Tuning an antibody against a Listeria Knr4/Smi1-like protein

The target is a Knr4/Smi1-like domain-containing protein from Listeria, and the sequence shown may be just one domain of it. The binding site spans several strands, their neighboring loops and part of a helix. Our binder is an antibody Fv, numbered sequentially along each chain.

Target sequence: MARNTKLARENGLSDAFIAIAEDGTGDLLCLRIGDSAELLREVYVWLHETCECEQIYRDLGEMIRMQE

Starting antibody: VH: QVQLVQSGAEVKKPGASVKVSCKASGYNFTKYSIHWVRQAPGQGLEWMGTIHPRYGVTNYAQKFQGRVSMTRDTSTSTVYMELSSLRYEDTAVYYCARSYSIVSKSPSSPDVVYLDYWGQGTLVTVSS VL: QSVLTQPASVSGSPGQSITISCTGTSSDIGRNNYVSWYQQHPGKAPKLMIYENSKRASGVSSRFSGSKSGNTASLTISGLQAEDEADYYCFSEASDLSYVFGGGTKLTVL

The predicted pose of the binder on its target:
């Protein structure tokens, strides 16, 4: 997690995101850091080609349920 | 270039189901969500839901919960929208559209979602 | 689900400027703050005109501009032309991963 986040930020991931997993295409699943340094519940994908994020899951519980 | 090509017009009876396809080309199909939007004759645009092709995650408007199912086939770069228990008021043109999403650095700043490319539309007519 | 309110119709003469409003609540336009606008000619699919409240999509004339203040987004078309006669829709996030269009505005160029 911390190493993947550091490498991703060197390649355009915003300081507001922490990488939590790789998706096998060069993209990363991320959580967002709130204004009080807390981790927000929403799960995003960071697209390495555009350096933009899209919200994919409402929370980690949804992500786990959808990965059957 | 980016293109979304939908299946042809359909005529269905009340109580039946319809499945509309939307084939994507000209971009990496798996990396962008697809929205479904319908428009009844003489009416405005109505958002129905989304599917993310890579993760298979769907989000449906409350109005369609229980009647709509969105699926995808990554091998053919195609998404599907199936609407069941059809009623006369489901007569509409059904569109697919590609989503573009930008999430800002600050959580107090808004996310950006917009529909940059649209399919040509599929007329579904529900009649006895 | 939140409703975005647009006037049902607006009209203007060639060369004039007009503004189409889109009013929501703090739980939609105010929460997300970003609106996109779509133009639809009869029998055609909608076309993206404005995104991020004010950015023009590729190939869209500079006569089109967008803005947002509080819970109201606005689309302004200057130098009206006959080809601008169409329906216009605003679009925004209504709640977490749920979206809504405004009711649409028919623009007539007289």
């Amino acid at each position: 997690m911390a190493r993947n986040t550091k490498l991703a930020r060197e390649n355009g991931l915003s300081d507001a995101f922490i990488a939590i997993a790789e998706d096998g295409t060069g993209d990363l699943l991320c959580l967002r850091i709130g204004d009080s340094a807390e981790l927000l519940r929403e799960v995003y994908v960071w697209l390495h080609e555009t350096c933009e994020c899209e919200q994919i899951y409402r929370d980690l519980g949804e992500m786990i349920r959808m990965q059957e | 270039q980016v293109q979304l090509v939908q299946s042809g017009a359909e005529v269905k009876k009340p109580g039946a189901s319809v499945k509309v396809s939307c084939k994507a080309s000209g971009y990496n199909f798996t990396k962008y969500s697809i929205h479904w939007v319908r428009q009844a004759p003489g009416q405005g645009l109505e958002w129905m839901g989304t599917i993310h092709p890579r993760y298979g995650v769907t989000n449906y408007a409350q109005k369609f919960q229980g009647r709509v199912s969105m699926t995808r086939d990554t091998s053919t770069s195609t998404v599907y929208m199936e609407l069941s228990s059809l009623r006369y008021e489901d007569t509409a043109v059904y569109y697919c559209a590609r989503s573009y999403s930008i999430v800002s650095k600050s959580p107090s700043s808004p996310d950006v979602v917009y529909l940059d490319y649209w399919g040509q539309g599929t007329l579904v007519t529900v009649s006895s | 689900q939140s409703v975005l309110t647009q006037p049902a119709s607006v009209s203007g003469s060639p060369g004039q400027s007009i503004t189409i409003s889109c009013t929501g609540t703090s739980s939609d336009i105010g929460r997300n703050n970003y609106v996109s606008w779509y133009q639809q000619h009869p029998g055609k699919a909608p076309k993206l005109m404005i995104y991020e409240n004010s950015k023009r999509a590729s190939g869209v004339s500079s006569r089109f501009s967008g803005s947002k203040s509080g819970n109201t987004a606005s689309l302004t078309i200057s130098g009206l032309q006959a080809e601008d006669e169409a329906d216009y829709y605003c679009f925004s996030e209504a709640s977490d991963l749920s979206y809504v269009f405004g009711g649409g505005t028919k623009l007539t160029v007289l």

All structures and outcomes here are computed predictions, not measurements, and only experiments could confirm them. Each design is compared with the baseline, the best design so far, beginning with the starting antibody.

Q: What does heavy-chain N59W/D111F do? N59 hydrogen-bonds to target R58, and D111 forms a salt bridge with target R32.

A: The design scores below the baseline and has no reliable pose. Trading two polar contacts for bulky rings may be the problem, though the mutations cannot be judged separately.

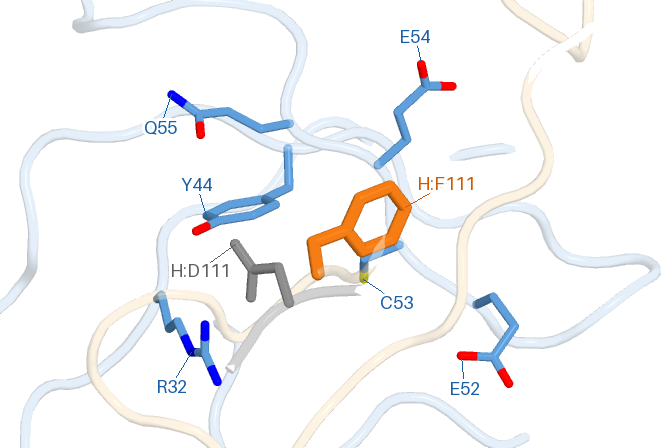
Heavy-chain D111F, overlaid on the baseline pose near target R32 and Y44, with the old side chain gray, the new one orange and target residues blue. The close-ups each come from a single predicted structure, whose polar contacts are dashed; the text goes by what most predictions agree on, which may be fewer bonds.

Q: How does heavy-chain R54V fare? R54 lies against target D23, forming a salt bridge and a hydrogen bond to its backbone.

A: The calculation disfavors it and cannot place the antibody with confidence. Valine offers neither charge nor a side-chain hydrogen bond, which probably matters beside an aspartate.

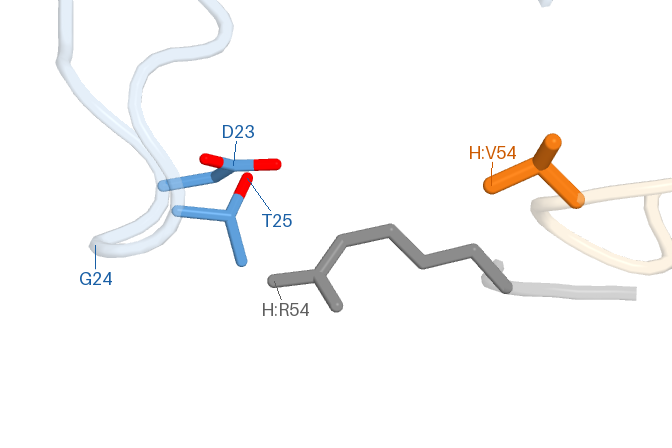
Heavy-chain R54V beside target D23, G24 and T25.

Q: What about heavy-chain S33A/S101D/S108A with light-chain D96G? S33 hydrogen-bonds to target E54, S101 touches E54 and bonds to the target C53 backbone, and S108 has no steady partner. D96 contacts target R41, Q55 and R58, close to the like-charged E42.

A: This design is inferior by the score, and its pose is uncertain. It removes several polar groups and may put an acid beside target E54, either of which could contribute.

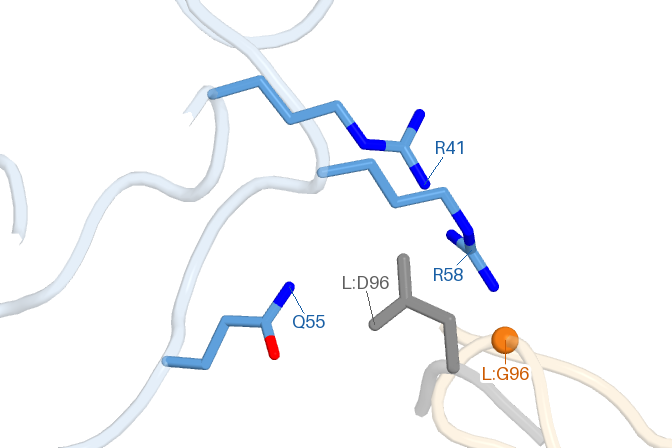
Light-chain D96G, overlaid on the baseline pose near target R41, Q55 and R58.

Q: How does heavy-chain R54L compare, with leucine replacing the arginine that pairs with target D23?

A: The modelled interaction gets weaker, with no dependable pose. Leucine is longer than valine but just as nonpolar, suggesting that hydrophobic bulk cannot replace the charge pair.

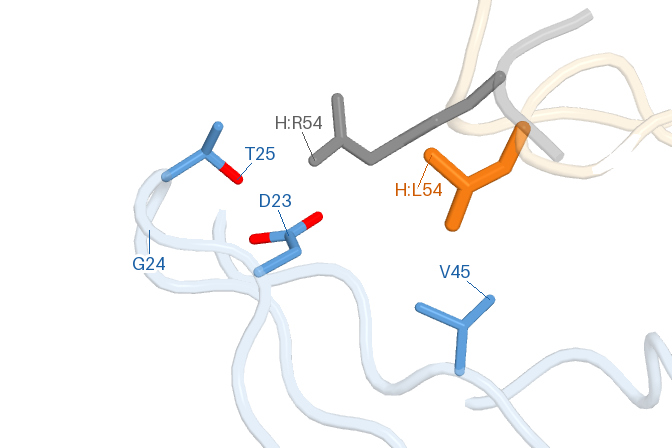
Heavy-chain R54L near target D23, T25 and V45.

Q: What happens with heavy-chain V57L? V57 rests against target Y57 and M66.

A: It scores below the baseline, and the binding geometry is unresolved. Both side chains are hydrophobic, so the smaller valine may simply fit better.

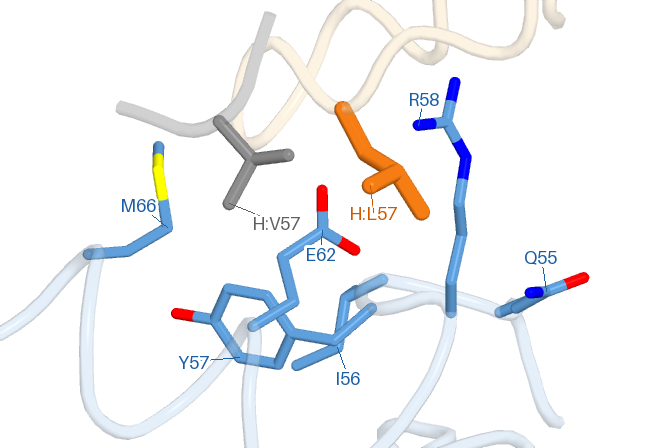
Heavy-chain V57L near target I56, Y57 and M66.

Q: What is the effect of heavy-chain K105L, at a lysine that only grazes target R32?

A: The calculation disfavors it and finds no convincing pose. So slight a contact does not explain the result.

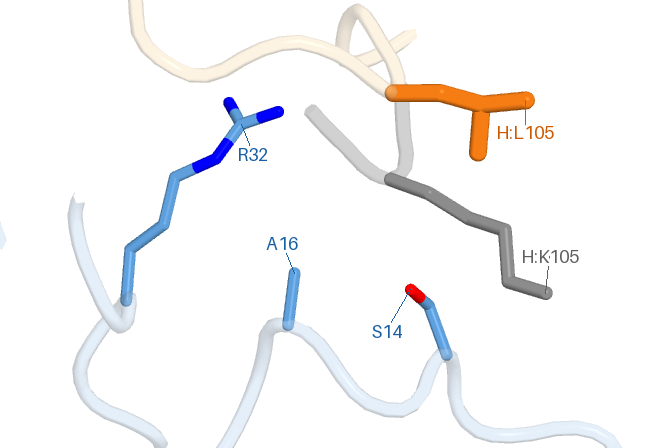
Heavy-chain K105L near target S14, A16 and R32.

Q: How does heavy-chain R54Q/I102Y/P107A/D111W do? R54 and D111 pair with target D23 and R32, respectively. I102 brushes target E52 and C53, while P107 sits against target R32, G34 and D35.

A: It is inferior by the score, with no trustworthy placement. Both charge pairs are removed, a plausible cost, but the other changes to the CDR-H3 loop could also matter.

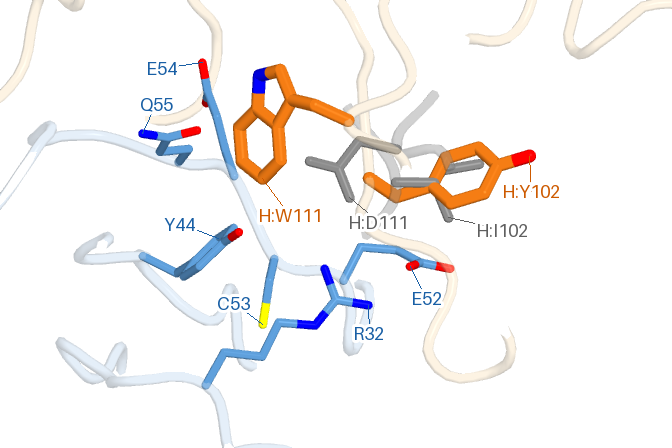
Heavy-chain D111W and I102Y, overlaid on the baseline pose near target R32, E52 and C53.

Q: What does heavy-chain K105G do, removing the side chain from a residue that skims target R32?

A: The modelled interaction gets weaker, and the pose is doubtful. Leucine and glycine both give up a positive charge, which may be useful against this acidic target even without close contact.

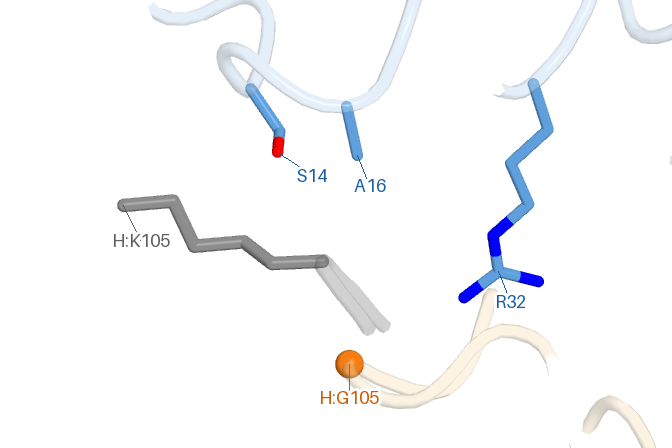
Heavy-chain K105G near target S14, A16 and R32.

Q: What about heavy-chain H52R? H52 leans on target I56.

A: It scores below the baseline without settling into a reliable pose. A compact ring may suit that hydrophobic neighbor better than a long, charged side chain.

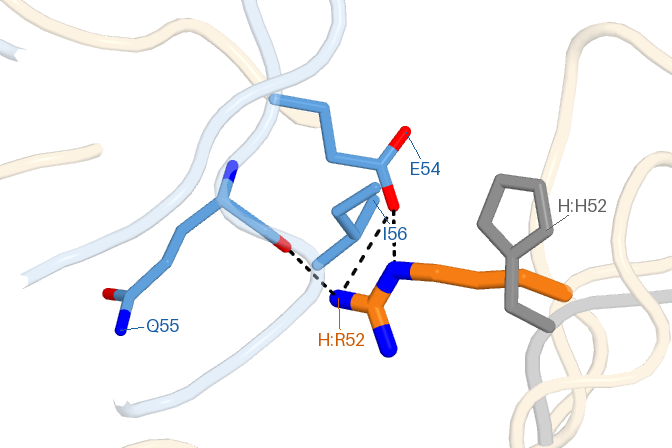
Heavy-chain H52R near target E54, Q55 and I56.

Q: How does heavy-chain Y55G/V57I/N59H/D111I fare? Y55 hydrogen-bonds to target D23 and covers target L29, V45 and I56. V57 touches target Y57 and M66, N59 bonds to target R58, and D111 pairs with target R32.

A: The combination is disfavored by the calculation, and its placement is uncertain. Losing the tyrosine over a hydrophobic patch is one likely cost, though it is not tested alone.

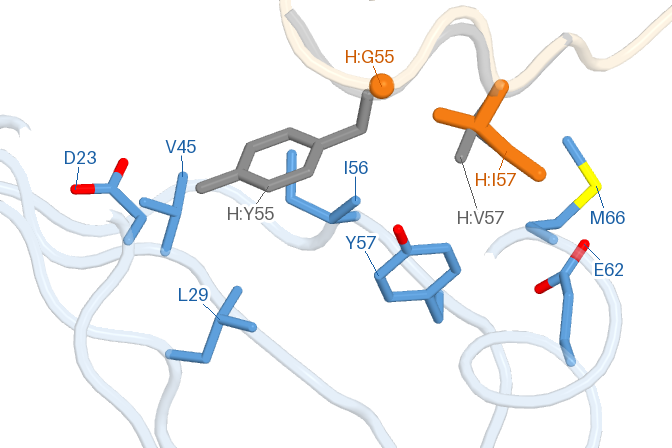
Heavy-chain Y55G and V57I, overlaid on the baseline pose near target D23, L29, V45, I56 and M66.

Q: What happens with heavy-chain Y100R? Y100 makes only glancing contact with target T50 and E52.

A: The modelled interaction gets far stronger, and this design becomes the baseline. R100 forms a salt bridge with target E52, which heavy-chain Y32 now also touches and hydrogen-bonds to. The heavy-chain K105 backbone gains a bond to target R32.

Salt bridges from heavy-chain D111 to target R32 and light-chain D96 to target R41 disappear. Giving a little-used target carboxylate a positive partner apparently outweighs those losses.

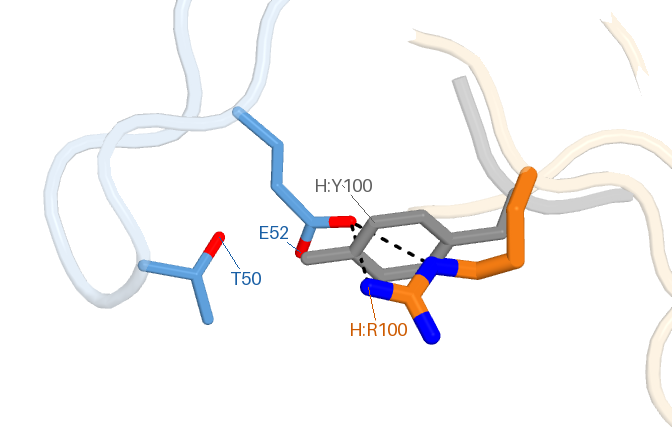
Heavy-chain Y100R beside target T50 and E52.

Q: What does heavy-chain Y32F/S33T/Y55M/P107A do? Y32, S33 and Y55 hydrogen-bond to target E52, E54 and D23, respectively, and both tyrosines also cover hydrophobic residues. P107 lies against target R32, D35 and L40.

A: It scores far below the baseline and yields no credible pose. Removing both tyrosine hydroxyls from their acidic partners may contribute, but no single mutation can be blamed.

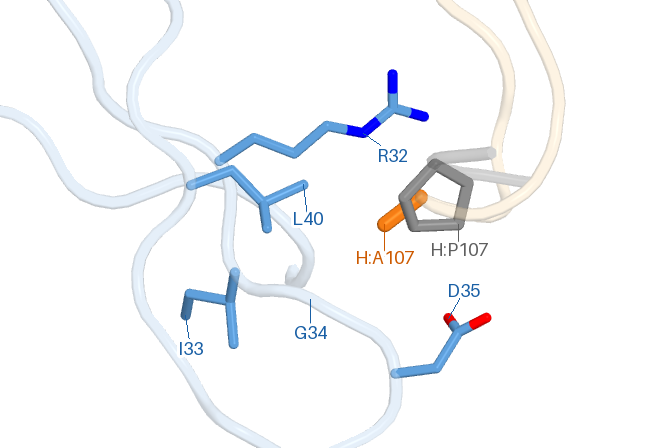
Heavy-chain P107A near target R32, D35 and L40.

Q: How about heavy-chain K31H/N59Y/S106D with light-chain D96R? K31 contacts target T25 and L47 and pairs with target D27. N59 hydrogen-bonds to target R58, S106 grazes target R32, and D96 now forms a salt bridge with target R58.

A: The design is superior by the score, and all four mutations enter the baseline. Y59 spreads across target R58, E62 and M66, hydrogen-bonding to E62 and the I56 backbone. R96 forms a salt bridge with target E42 and hydrogen-bonds to Y44 and Q55.

Those additions plausibly offset two apparent drawbacks. H31 touches target L47 and E49 but lacks the salt bridge to D27, which heavy-chain R54 picks up. D106, meanwhile, sits near the like-charged target D35.

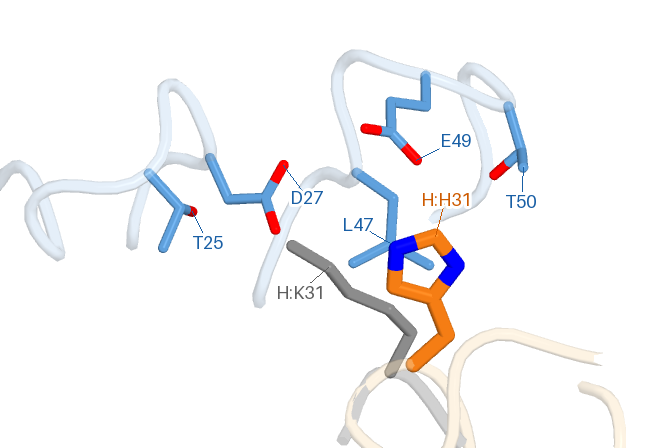
Heavy-chain K31H near target T25, D27, L47 and E49.

Q: What is the effect of heavy-chain H31Y/R54H? H31 touches target L47 and E49, while R54 forms salt bridges with target D23 and D27.

A: The modelled interaction gets weaker. Y31 makes extensive contact with target D27 and the stretch from L47 to T50, and H54 bonds to target D27 and touches V45. However, both arginine salt bridges go, as do the hydrogen bonds from heavy-chain Y32 and S33 to target E52 and E54. The new contacts seem not to repay those losses.

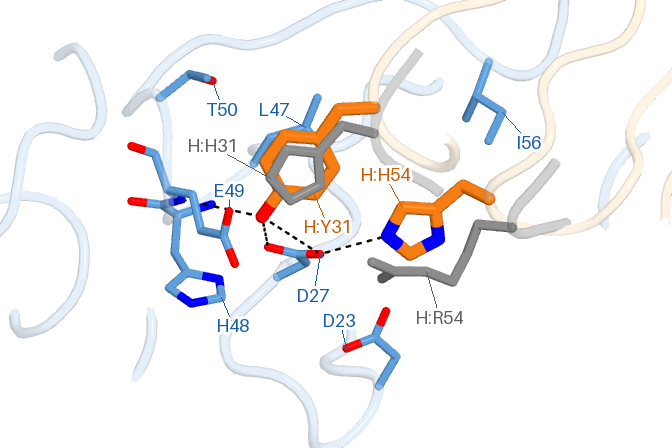
Heavy-chain H31Y and R54H near target D23, D27, L47, H48 and E49.

Q: How does heavy-chain H31K/Y59N with light-chain R96D/S98G compare? H31 touches target L47 and E49, Y59 reaches target E62 and M66, R96 pairs with target E42, and S98 has no steady contact.

A: It scores below the baseline. The three restored starting residues return to familiar partners: K31 to target D27, N59 to target R58, and D96 to target R41 and R58. G98 still has no steady contact. The result suggests that Y59, R96 or both are valuable, without separating them.

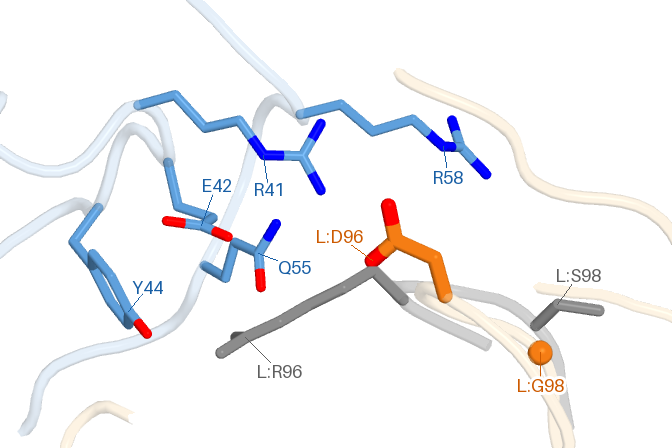
Light-chain R96D and S98G near target R41, E42, Y44, Q55 and R58.

Q: What does heavy-chain H31K/S99H do? H31 rests on target L47 and E49, and S99 barely reaches target E54.

A: The calculation favors it, and it becomes the baseline. K31 regains its salt bridge with target D27 and hydrogen bond to T25, this time with heavy-chain Y59 and light-chain R96 in place. H99 lies against target E54, which gains a bond from the heavy-chain S33 backbone. Either mutation, or both, could account for the improvement.

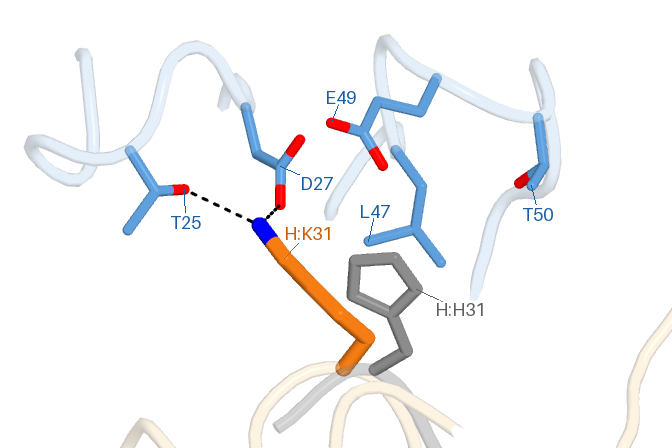
Heavy-chain H31K near target T25, D27, L47 and E49.

That design is the best overall, scoring far above the start with a confidently predicted interface. It carries heavy-chain N59Y/S99H/Y100R/S106D and light-chain D96R.

Final antibody: VH: QVQLVQSGAEVKKPGASVKVSCKASGYNFTKYSIHWVRQAPGQGLEWMGTIHPRYGVTYYAQKFQGRVSMTRDTSTSTVYMELSSLRYEDTAVYYCARHRSIVSKDPSSPDVVYLDYWGQGTLVTVSS VL: QSVLTQPASVSGSPGQSITISCTGTSSDIGRNNYVSWYQQHPGKAPKLMIYENSKRASGVSSRFSGSKSGNTASLTISGLQAEDEADYYCFSEASRLSYVFGGGTKLTVL

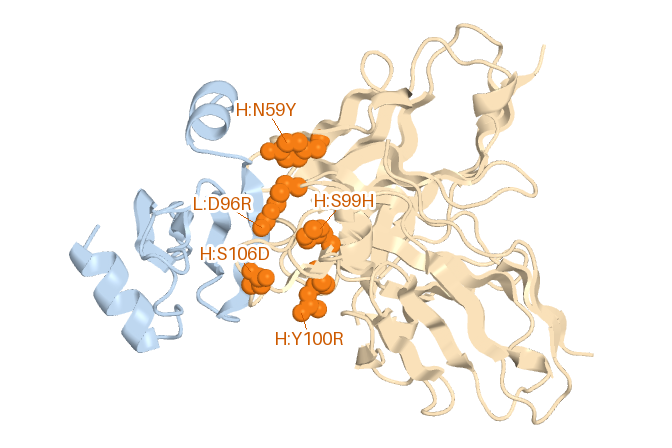
The final complex, with the target pale blue, the antibody pale orange and side chains that differ from the start as orange spheres.

The predictions favor positive side chains aimed at the target's acids. The clearest cases are heavy-chain R100 at target E52 and heavy-chain R54 at target D23. Heavy-chain K31 at target D27 and light-chain R96 at target E42 follow the pattern, though they are tested only in combinations.

The favored design also uses heavy-chain tyrosines at 32, 55 and 59, each combining ring packing with a hydrogen bond to a target acid. Heavy-chain S33 and H99 meet target E54, while heavy-chain V57 and V103 provide compact hydrophobic contacts with target M66 and F17, respectively.

The calculations argue against nonpolar residues at heavy-chain 54, leucine at heavy-chain 57 and replacing heavy-chain K105 with leucine or glycine. Arginine is also disfavored at heavy-chain 52, beside target I56, so added positive charge seems to help most where an acidic partner is within reach.